A nanobody against a MoaD/ThiS family protein

A surface that mixes hydrocarbon, charge and main chain poses a problem of matching: nonpolar groups need covering, while polar groups stripped of water need new partners. The MoaD/ThiS family protein from Pelotomaculum presented such a surface to a 121-residue nanobody. Every effect on binding described here was predicted by computation rather than measured, as was every structure.

Target sequence: MIVLELYPPLEFKNGERKKCLAGRPEGVSAANLLEEVLQEINSSSGLACRPEDMLLVVDGRAAGGDFKVMDGQTVKIMLMAMGG

Starting nanobody: QVQLVESGGGLVQAGGSLRLSCTASGYTDNINLMAWYRQAPGKERELVAAILRGGGTQYADSVKGRFTISRDNTKNTVSLQMDSLKPEDTAVYYCNALKYRNFYSPQYDFWGQGTQVTVSS

Co-folded model of the target and the binder:
Amino acid sequence: MIVLELYPPLEFKNGERKKCLAGRPEGVSAANLLEEVLQEINSSSGLACRPEDMLLVVDGRAAGGDFKVMDGQTVKIMLMAMGG
Amino acid sequence: QVQLVESGGGLVQAGGSLRLSCTASGYTDNINLMAWYRQAPGKERELVAAILRGGGTQYADSVKGRFTISRDNTKNTVSLQMDSLKPEDTAVYYCNALKYRNFYSPQYDFWGQGTQVTVSS
């Protein structure tokens, strides 16, 4: 089981922000996981929906797309804010 | 391959401010994410703030509005301005860098030695 948590303003199309996915016996790259998740979320602004502009935190550690997510891990997905 | 050196830690009274700095040296091309983590005694290391090369930022909820992360890509320096400090912010703060050519490429992470921040009541 892989736990997904979306941070505001991101949400799944049903309005929820937490979802449990079936585990992946060989793991899944964070990039591939994020691409699957993007099929299920609402666009929040149209400016920063690219995978590379998001922060992925796997079990408390920031991860790039090549990070291998394993069964039992929690993935937090956040939209990076462009500050002035 | 990449060395990270933190500075700016110290002892400060609650309500005070500190500015942490971290400079990357060595093979610094493609450092796409820089971040600050902290670890208090008896606790696990936690992400405090992160900044992408393009300038996007994110913060832990416990520090939003009090801490500001910033980055100078020409000097490969990341800074953390910490305002309104609380005793709960006491920890060793670690600089972290993630190096990768693009989002889908192999990633490599590097860590600094840590700098102590102590906030007295």

Residues are numbered sequentially along each chain, without an antibody numbering scheme. In the starting model, the binder's CDR1 and CDR2 loops met the target around Leu55 and the stretch from Met78 to Ala81. Framework Tyr37 lay against target Arg61, and CDR3 reached the helix bearing target Ala31 and Glu35. Each step made one substitution in the incumbent, the best design so far, and was judged against it.

Bearing the Y100T substitution, the binder was predicted to bind far less strongly. Tyr100 in CDR3 had no persistent contact with the target, yet the threonine variant could not be docked with confidence. The contacts did not explain this, though the ring may have supported the loop's shape.

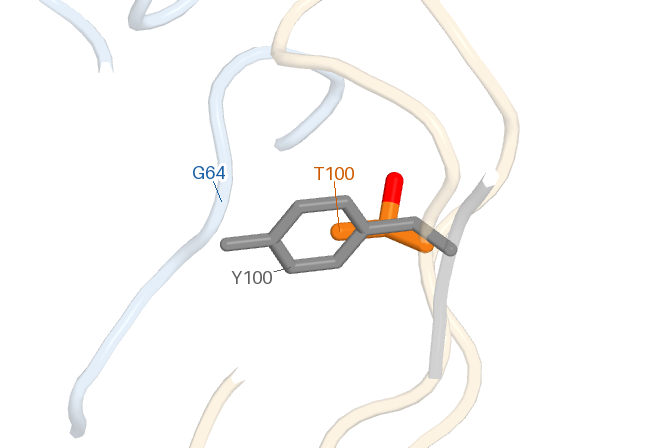
Y100T overlaid on the earlier pose near target Gly64, with the old side chain gray, the new one orange and target residues blue. Only one of the repeated predictions is pictured each time, with dashes for its possible hydrogen bonds; the text follows the consensus of the predictions, so the two can differ.

Predicted binding improved after L52N, and this variant became the incumbent. In CDR2, Leu52 had rested against target Asp53 and Met80, whereas asparagine touched only Met80. Removing a hydrophobic group from beside a carboxylate may have been the benefit.

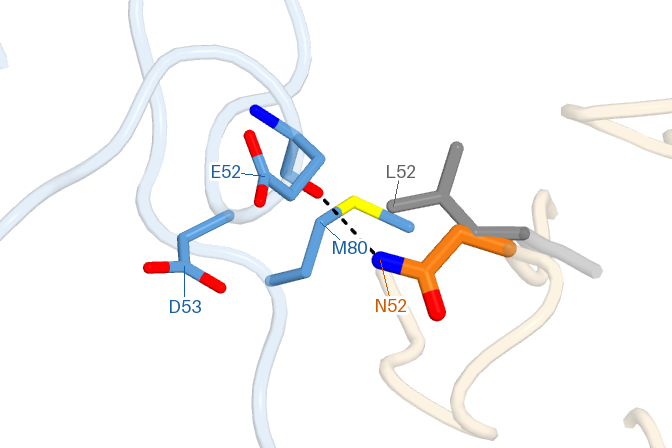
L52N with target Glu52, Asp53 and Met80.

For S105G, the computed result was essentially flat. Serine and glycine at this CDR3 position both merely grazed target Asp66, suggesting that the hydroxyl contributed little. Elsewhere, binder Gln107 gained a backbone hydrogen bond to Asp66, while binder Phe103 lost contact with target Leu56. Ser105 was retained.

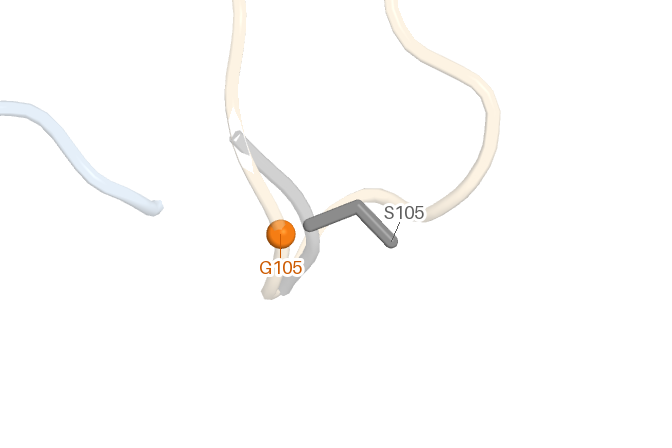
S105G, with no target residue near enough to be drawn.

With S105D, the binder's modelled affinity was also about the same. Aspartate might have repelled target Asp66, but it hardly reached that residue, and water probably screened the charges.

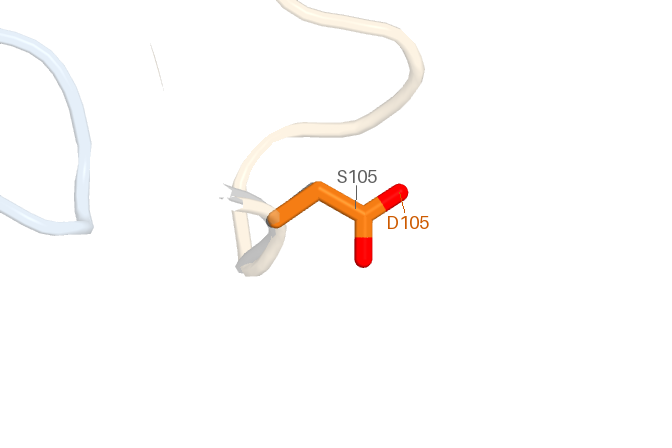
S105D, with no target residue within drawing range.

After G55V, predicted binding was reduced. Gly55 in CDR2 had only brushed target Ala81 and Met82. Valine packed against Met82 and formed a main-chain hydrogen bond with target Gly83, so the contacts alone suggested a gain. Its branching next to the backbone may have strained the loop.

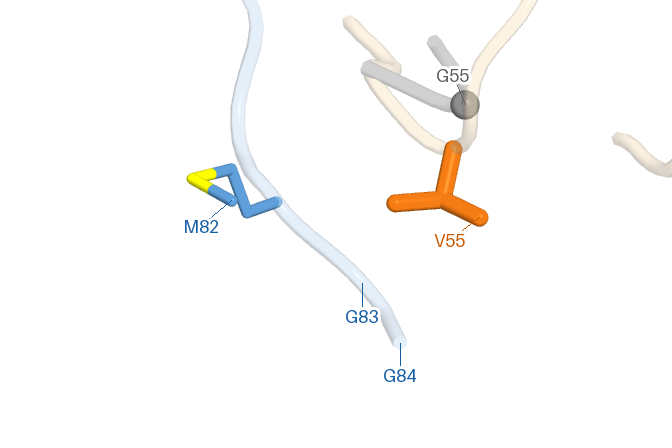
G55V with target Met82, Gly83 and Gly84.

The prediction for L33W was a steep fall in binding. Leu33 in CDR1 had lain against target Leu55, pairing two aliphatic side chains, and tryptophan left no reliable pose. The rigid indole was presumably too large for the space.

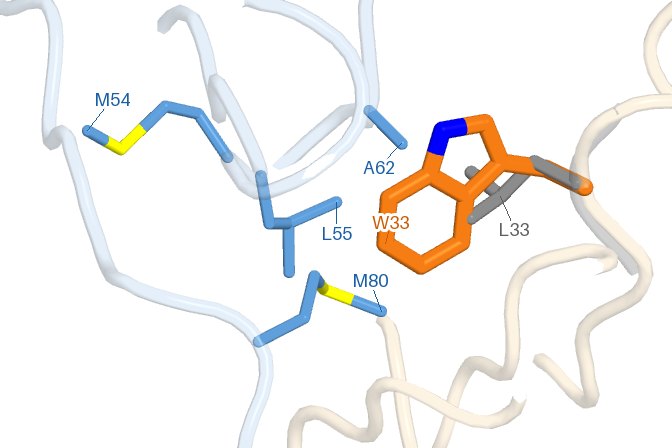
L33W overlaid on the earlier pose, with target Met54, Leu55, Ala62 and Met80.

Carrying G55M, the binder was expected to bind with much the same strength, and glycine stayed. Like glycine, methionine only skimmed target Ala81 and Met82. The position could evidently accept a side chain, which supported the idea that valine's shape had been its drawback.

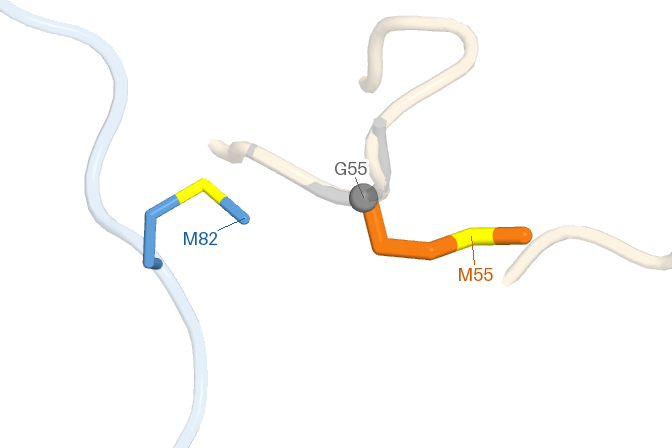
G55M beside target Met82.

Modelled binding declined after N52H. Histidine kept asparagine's contact with target Met80, but binder Leu33, Gln58 and Phe103 lost their packing against target Leu55, Met80 and Leu56, respectively. Although polar, the ring may have been bulky enough to shift the surrounding interface.

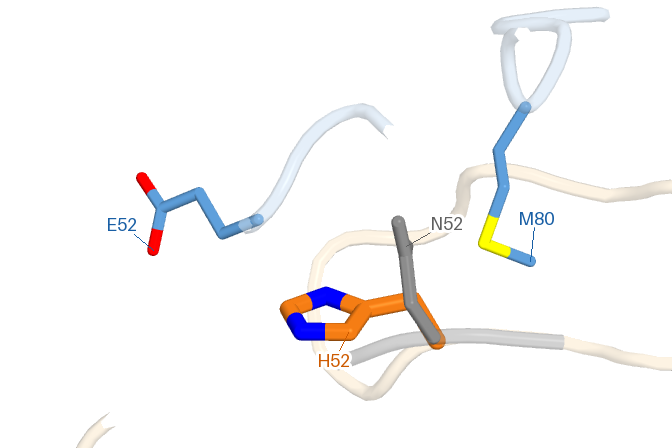
N52H with target Glu52 and Met80.

For L33K, computed binding was sharply down, and no dependable pose emerged. Lysine put a charge where leucine had met the hydrocarbon of target Leu55, probably at a high cost in lost hydration. Together with the tryptophan result, this suggested a site sensitive to both size and polarity.

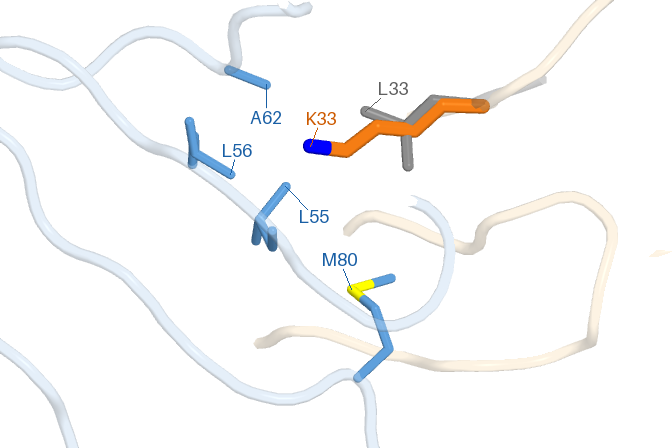
L33K overlaid on the earlier pose, with target Leu55, Leu56, Ala62 and Met80.

The P106E variant was predicted to bind about as strongly as the incumbent and was not adopted. Proline and glutamate alike made only glancing contact with target Asp66. As at neighboring position 105, this part of CDR3 seemed exposed enough to tolerate an acid.

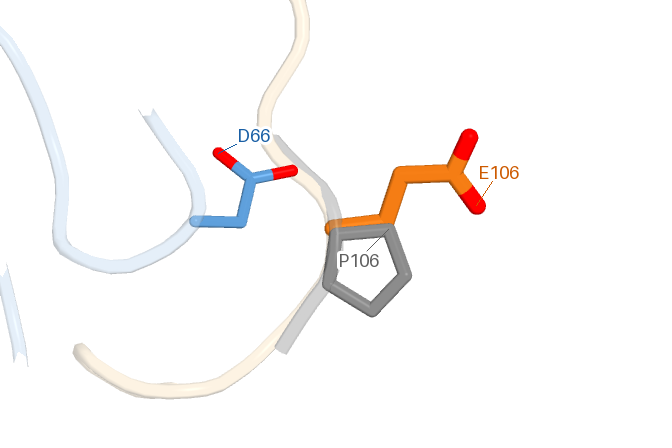
P106E beside target Asp66.

After Y104S, predicted binding was little changed. Tyr104 in CDR3 had packed against target Ala31 and hydrogen-bonded to Glu35, whereas serine scarcely touched Ala31 and Asp66. Either tyrosine's contacts were worth little, or a new backbone hydrogen bond from binder Gln107 to Asp66 compensated. Tyrosine remained in the incumbent.

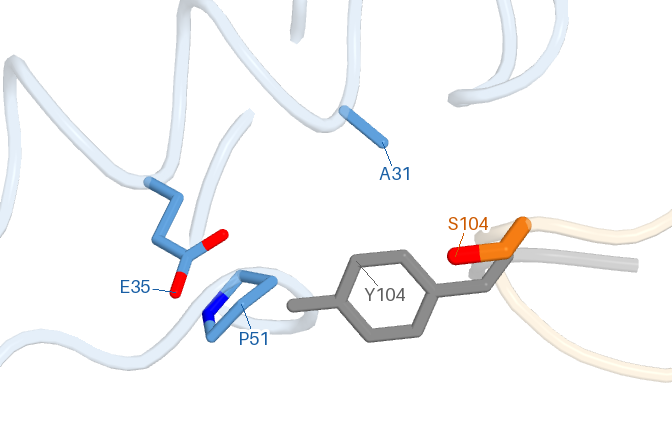
Y104S with target Ala31, Glu35 and Pro51.

The calculation for L98V put binding down. Leu98 in CDR3 had packed against target Ala63, but valine, a carbon shorter, made no lasting contact. The position appeared to need enough length to reach the target.

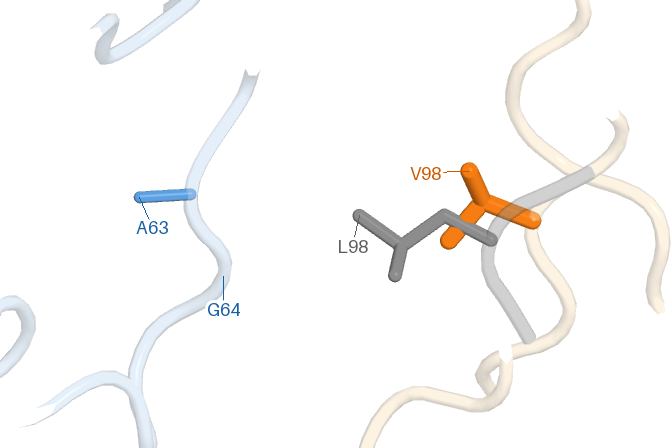
L98V with target Ala63 and Gly64.

Bearing Q58I, the binder had a lower predicted affinity. Gln58 in CDR2 had packed against target Leu55, Met78 and Met80 while hydrogen-bonding to the backbone of Leu79. Isoleucine kept only Leu55 and Met78, although binder Leu33 picked up Met80. Even among these nonpolar neighbors, an amide able to pair with main chain seemed worth more than added hydrocarbon.

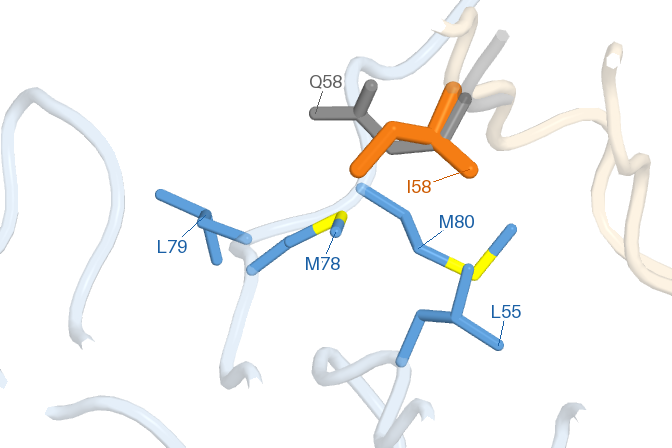
Q58I with target Leu55, Met78, Leu79 and Met80.

Computed binding was greatly reduced after A50L. The methyl group of Ala50 in CDR2 had touched target Leu55, and leucine reached Met80 as well. The added contact did not account for the loss; the larger side chain plausibly crowded a spot that alanine already filled.

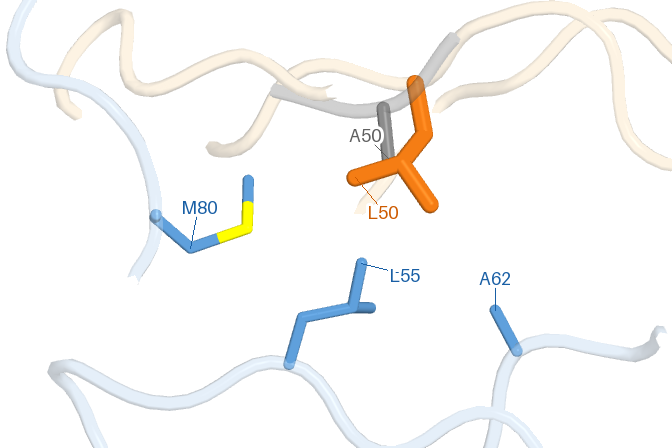
A50L with target Leu55, Ala62 and Met80.

For Y104R, predicted binding was up, and the variant became the incumbent, with Asn52 carried along. Arginine preserved tyrosine's packing against target Ala31, replaced the hydrogen bond to Glu35 with a salt bridge, and added a hydrogen bond to Asn32. Since serine had matched tyrosine, the gain likely came from a long, cationic side chain complementing the polar face of this helix.

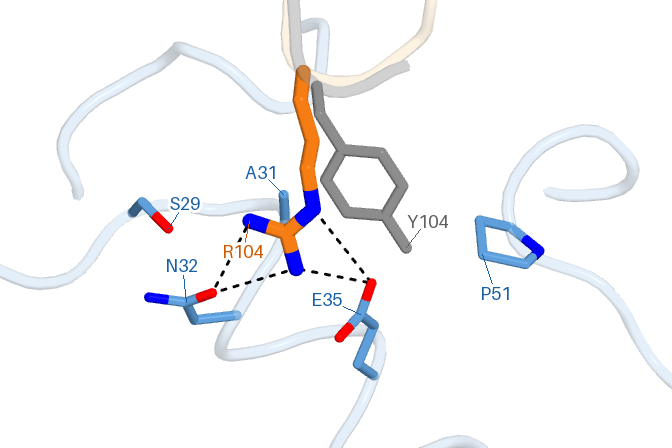
Y104R with target Ser29, Ala31, Asn32, Glu35 and Pro51.

With T57V, the binder was modelled as binding about equally well, and threonine was kept. Thr57 in CDR2 had bonded to the backbone of target Ala81 through both its main chain and its hydroxyl. Valine retained only the main-chain bond, and binder Gln58 lost contact with target Met80. The hydroxyl thus appeared dispensable.

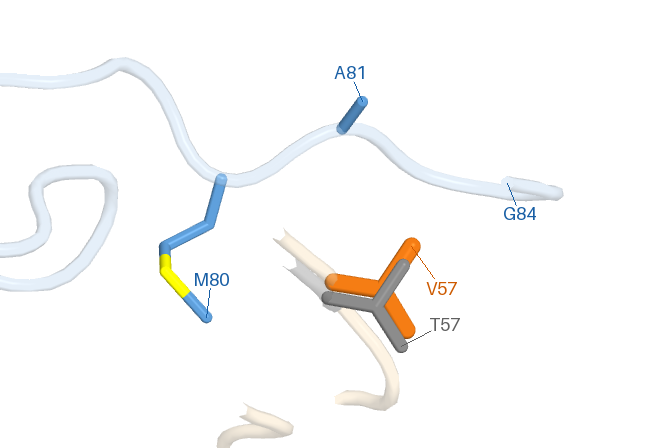
T57V with target Met80, Ala81 and Gly84.

Predicted binding rose after L98R, which joined the earlier gains in a new incumbent. Arginine exchanged leucine's packing on target Ala63 for a hydrogen bond to the backbone of Ala62. Binder Leu47, in the framework, gained a main-chain hydrogen bond with target Gly60, and binder Gln107 packed against target Asp66 while giving up its bond to Gly64. Binder Leu33 and Phe103 lost contact with target Leu55 and Leu56, respectively. Arginine apparently supplied the reach that valine lacked, along with a donor for the target's backbone, though the wider rearrangement may have shared in the gain.

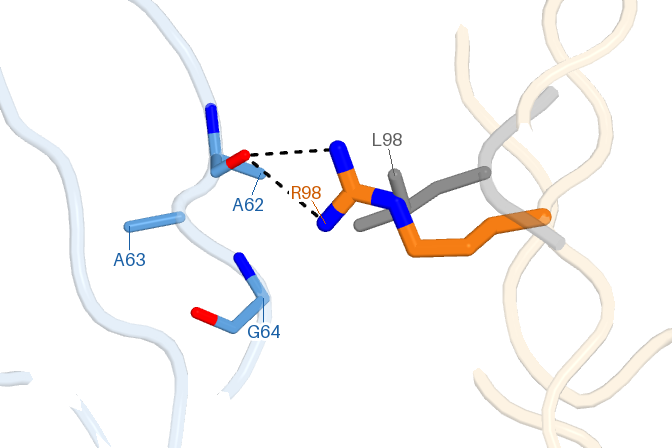
L98R with target Ala62, Ala63 and Gly64.

For G56M, the forecast was far weaker binding. Gly56 in CDR2 had lightly touched target Met80, Ala81 and Met82, and the methionine variant could not be placed with any certainty. A side chain here may have obstructed the loop's approach or disfavored a conformation open to glycine.

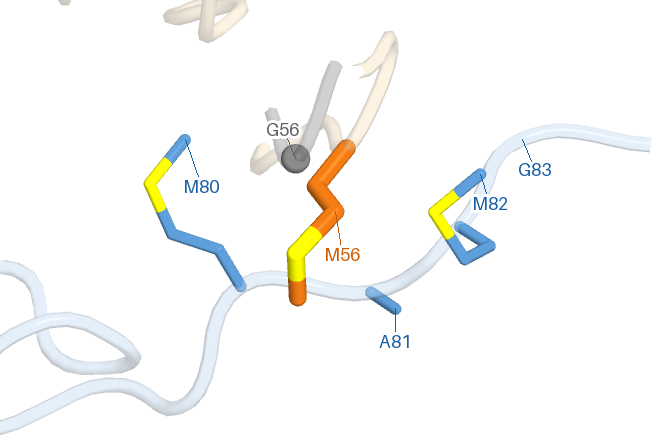
G56M overlaid on the earlier pose, with target Met80, Ala81, Met82 and Gly83.

Bearing G56W, the binder was likewise predicted to bind much less strongly. Tryptophan packed against target Asp53 and the Met80 to Met82 stretch that glycine had only skirted, but the extra contact did not rescue it. Both results pointed to a need for glycine's small size or backbone freedom.

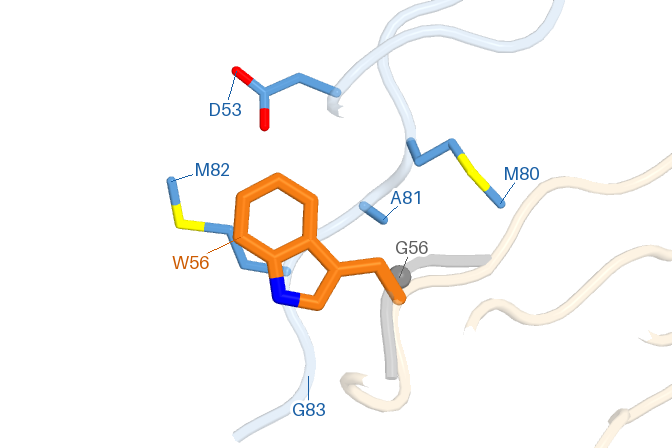
G56W with target Asp53, Met80, Ala81, Met82 and Gly83.

The best design overall was L52N+Y104R+L98R. It was predicted to bind far better than the starting nanobody, and its interface was modelled with confidence.

Final sequence: QVQLVESGGGLVQAGGSLRLSCTASGYTDNINLMAWYRQAPGKERELVAAINRGGGTQYADSVKGRFTISRDNTKNTVSLQMDSLKPEDTAVYYCNARKYRNFRSPQYDFWGQGTQVTVSS

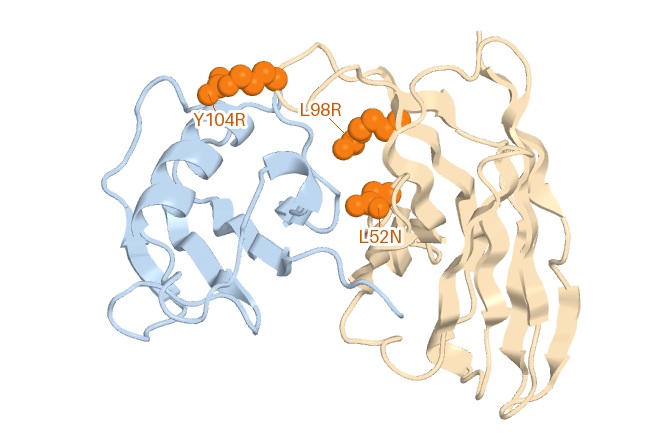
The final complex, with the target pale blue, the binder pale orange and the side chains that differ from the start shown as orange spheres.

Against this target, the predictions favored close packing around the nonpolar patch and well-placed polar partners beside it. At target Leu55 and Met80, that meant a small residue at binder position 50, a compact amide at 52, and glutamine at 58, which also bonded to the Leu79 backbone. Arginine was preferred at binder position 104, facing target Asn32 and Glu35, and at 98, reaching the Ala62 backbone. Binder Tyr37, Leu47 and Phe103 also carried the modelled interface, the last against target Ala31, Leu34, Pro51, Gly64 and Gly65, as did Gln107 at Gly64 and Asp66, but none of these was varied. Binder position 57 paired with target Ala81 through its main chain and accepted threonine or valine, while 105 and 106 were indifferent to the changes tried.

The predictions disfavored bulk at binder positions 50 and 56, an indole or a lysine at 33, histidine at 52, isoleucine at 58, and valine at 55 or 98. They also favored keeping Leu33 and Tyr100, although neither held a steady target contact in the final model. Added contact alone was a poor guide: the substitutions that prevailed were those that appeared to match the polarity of the surface they faced.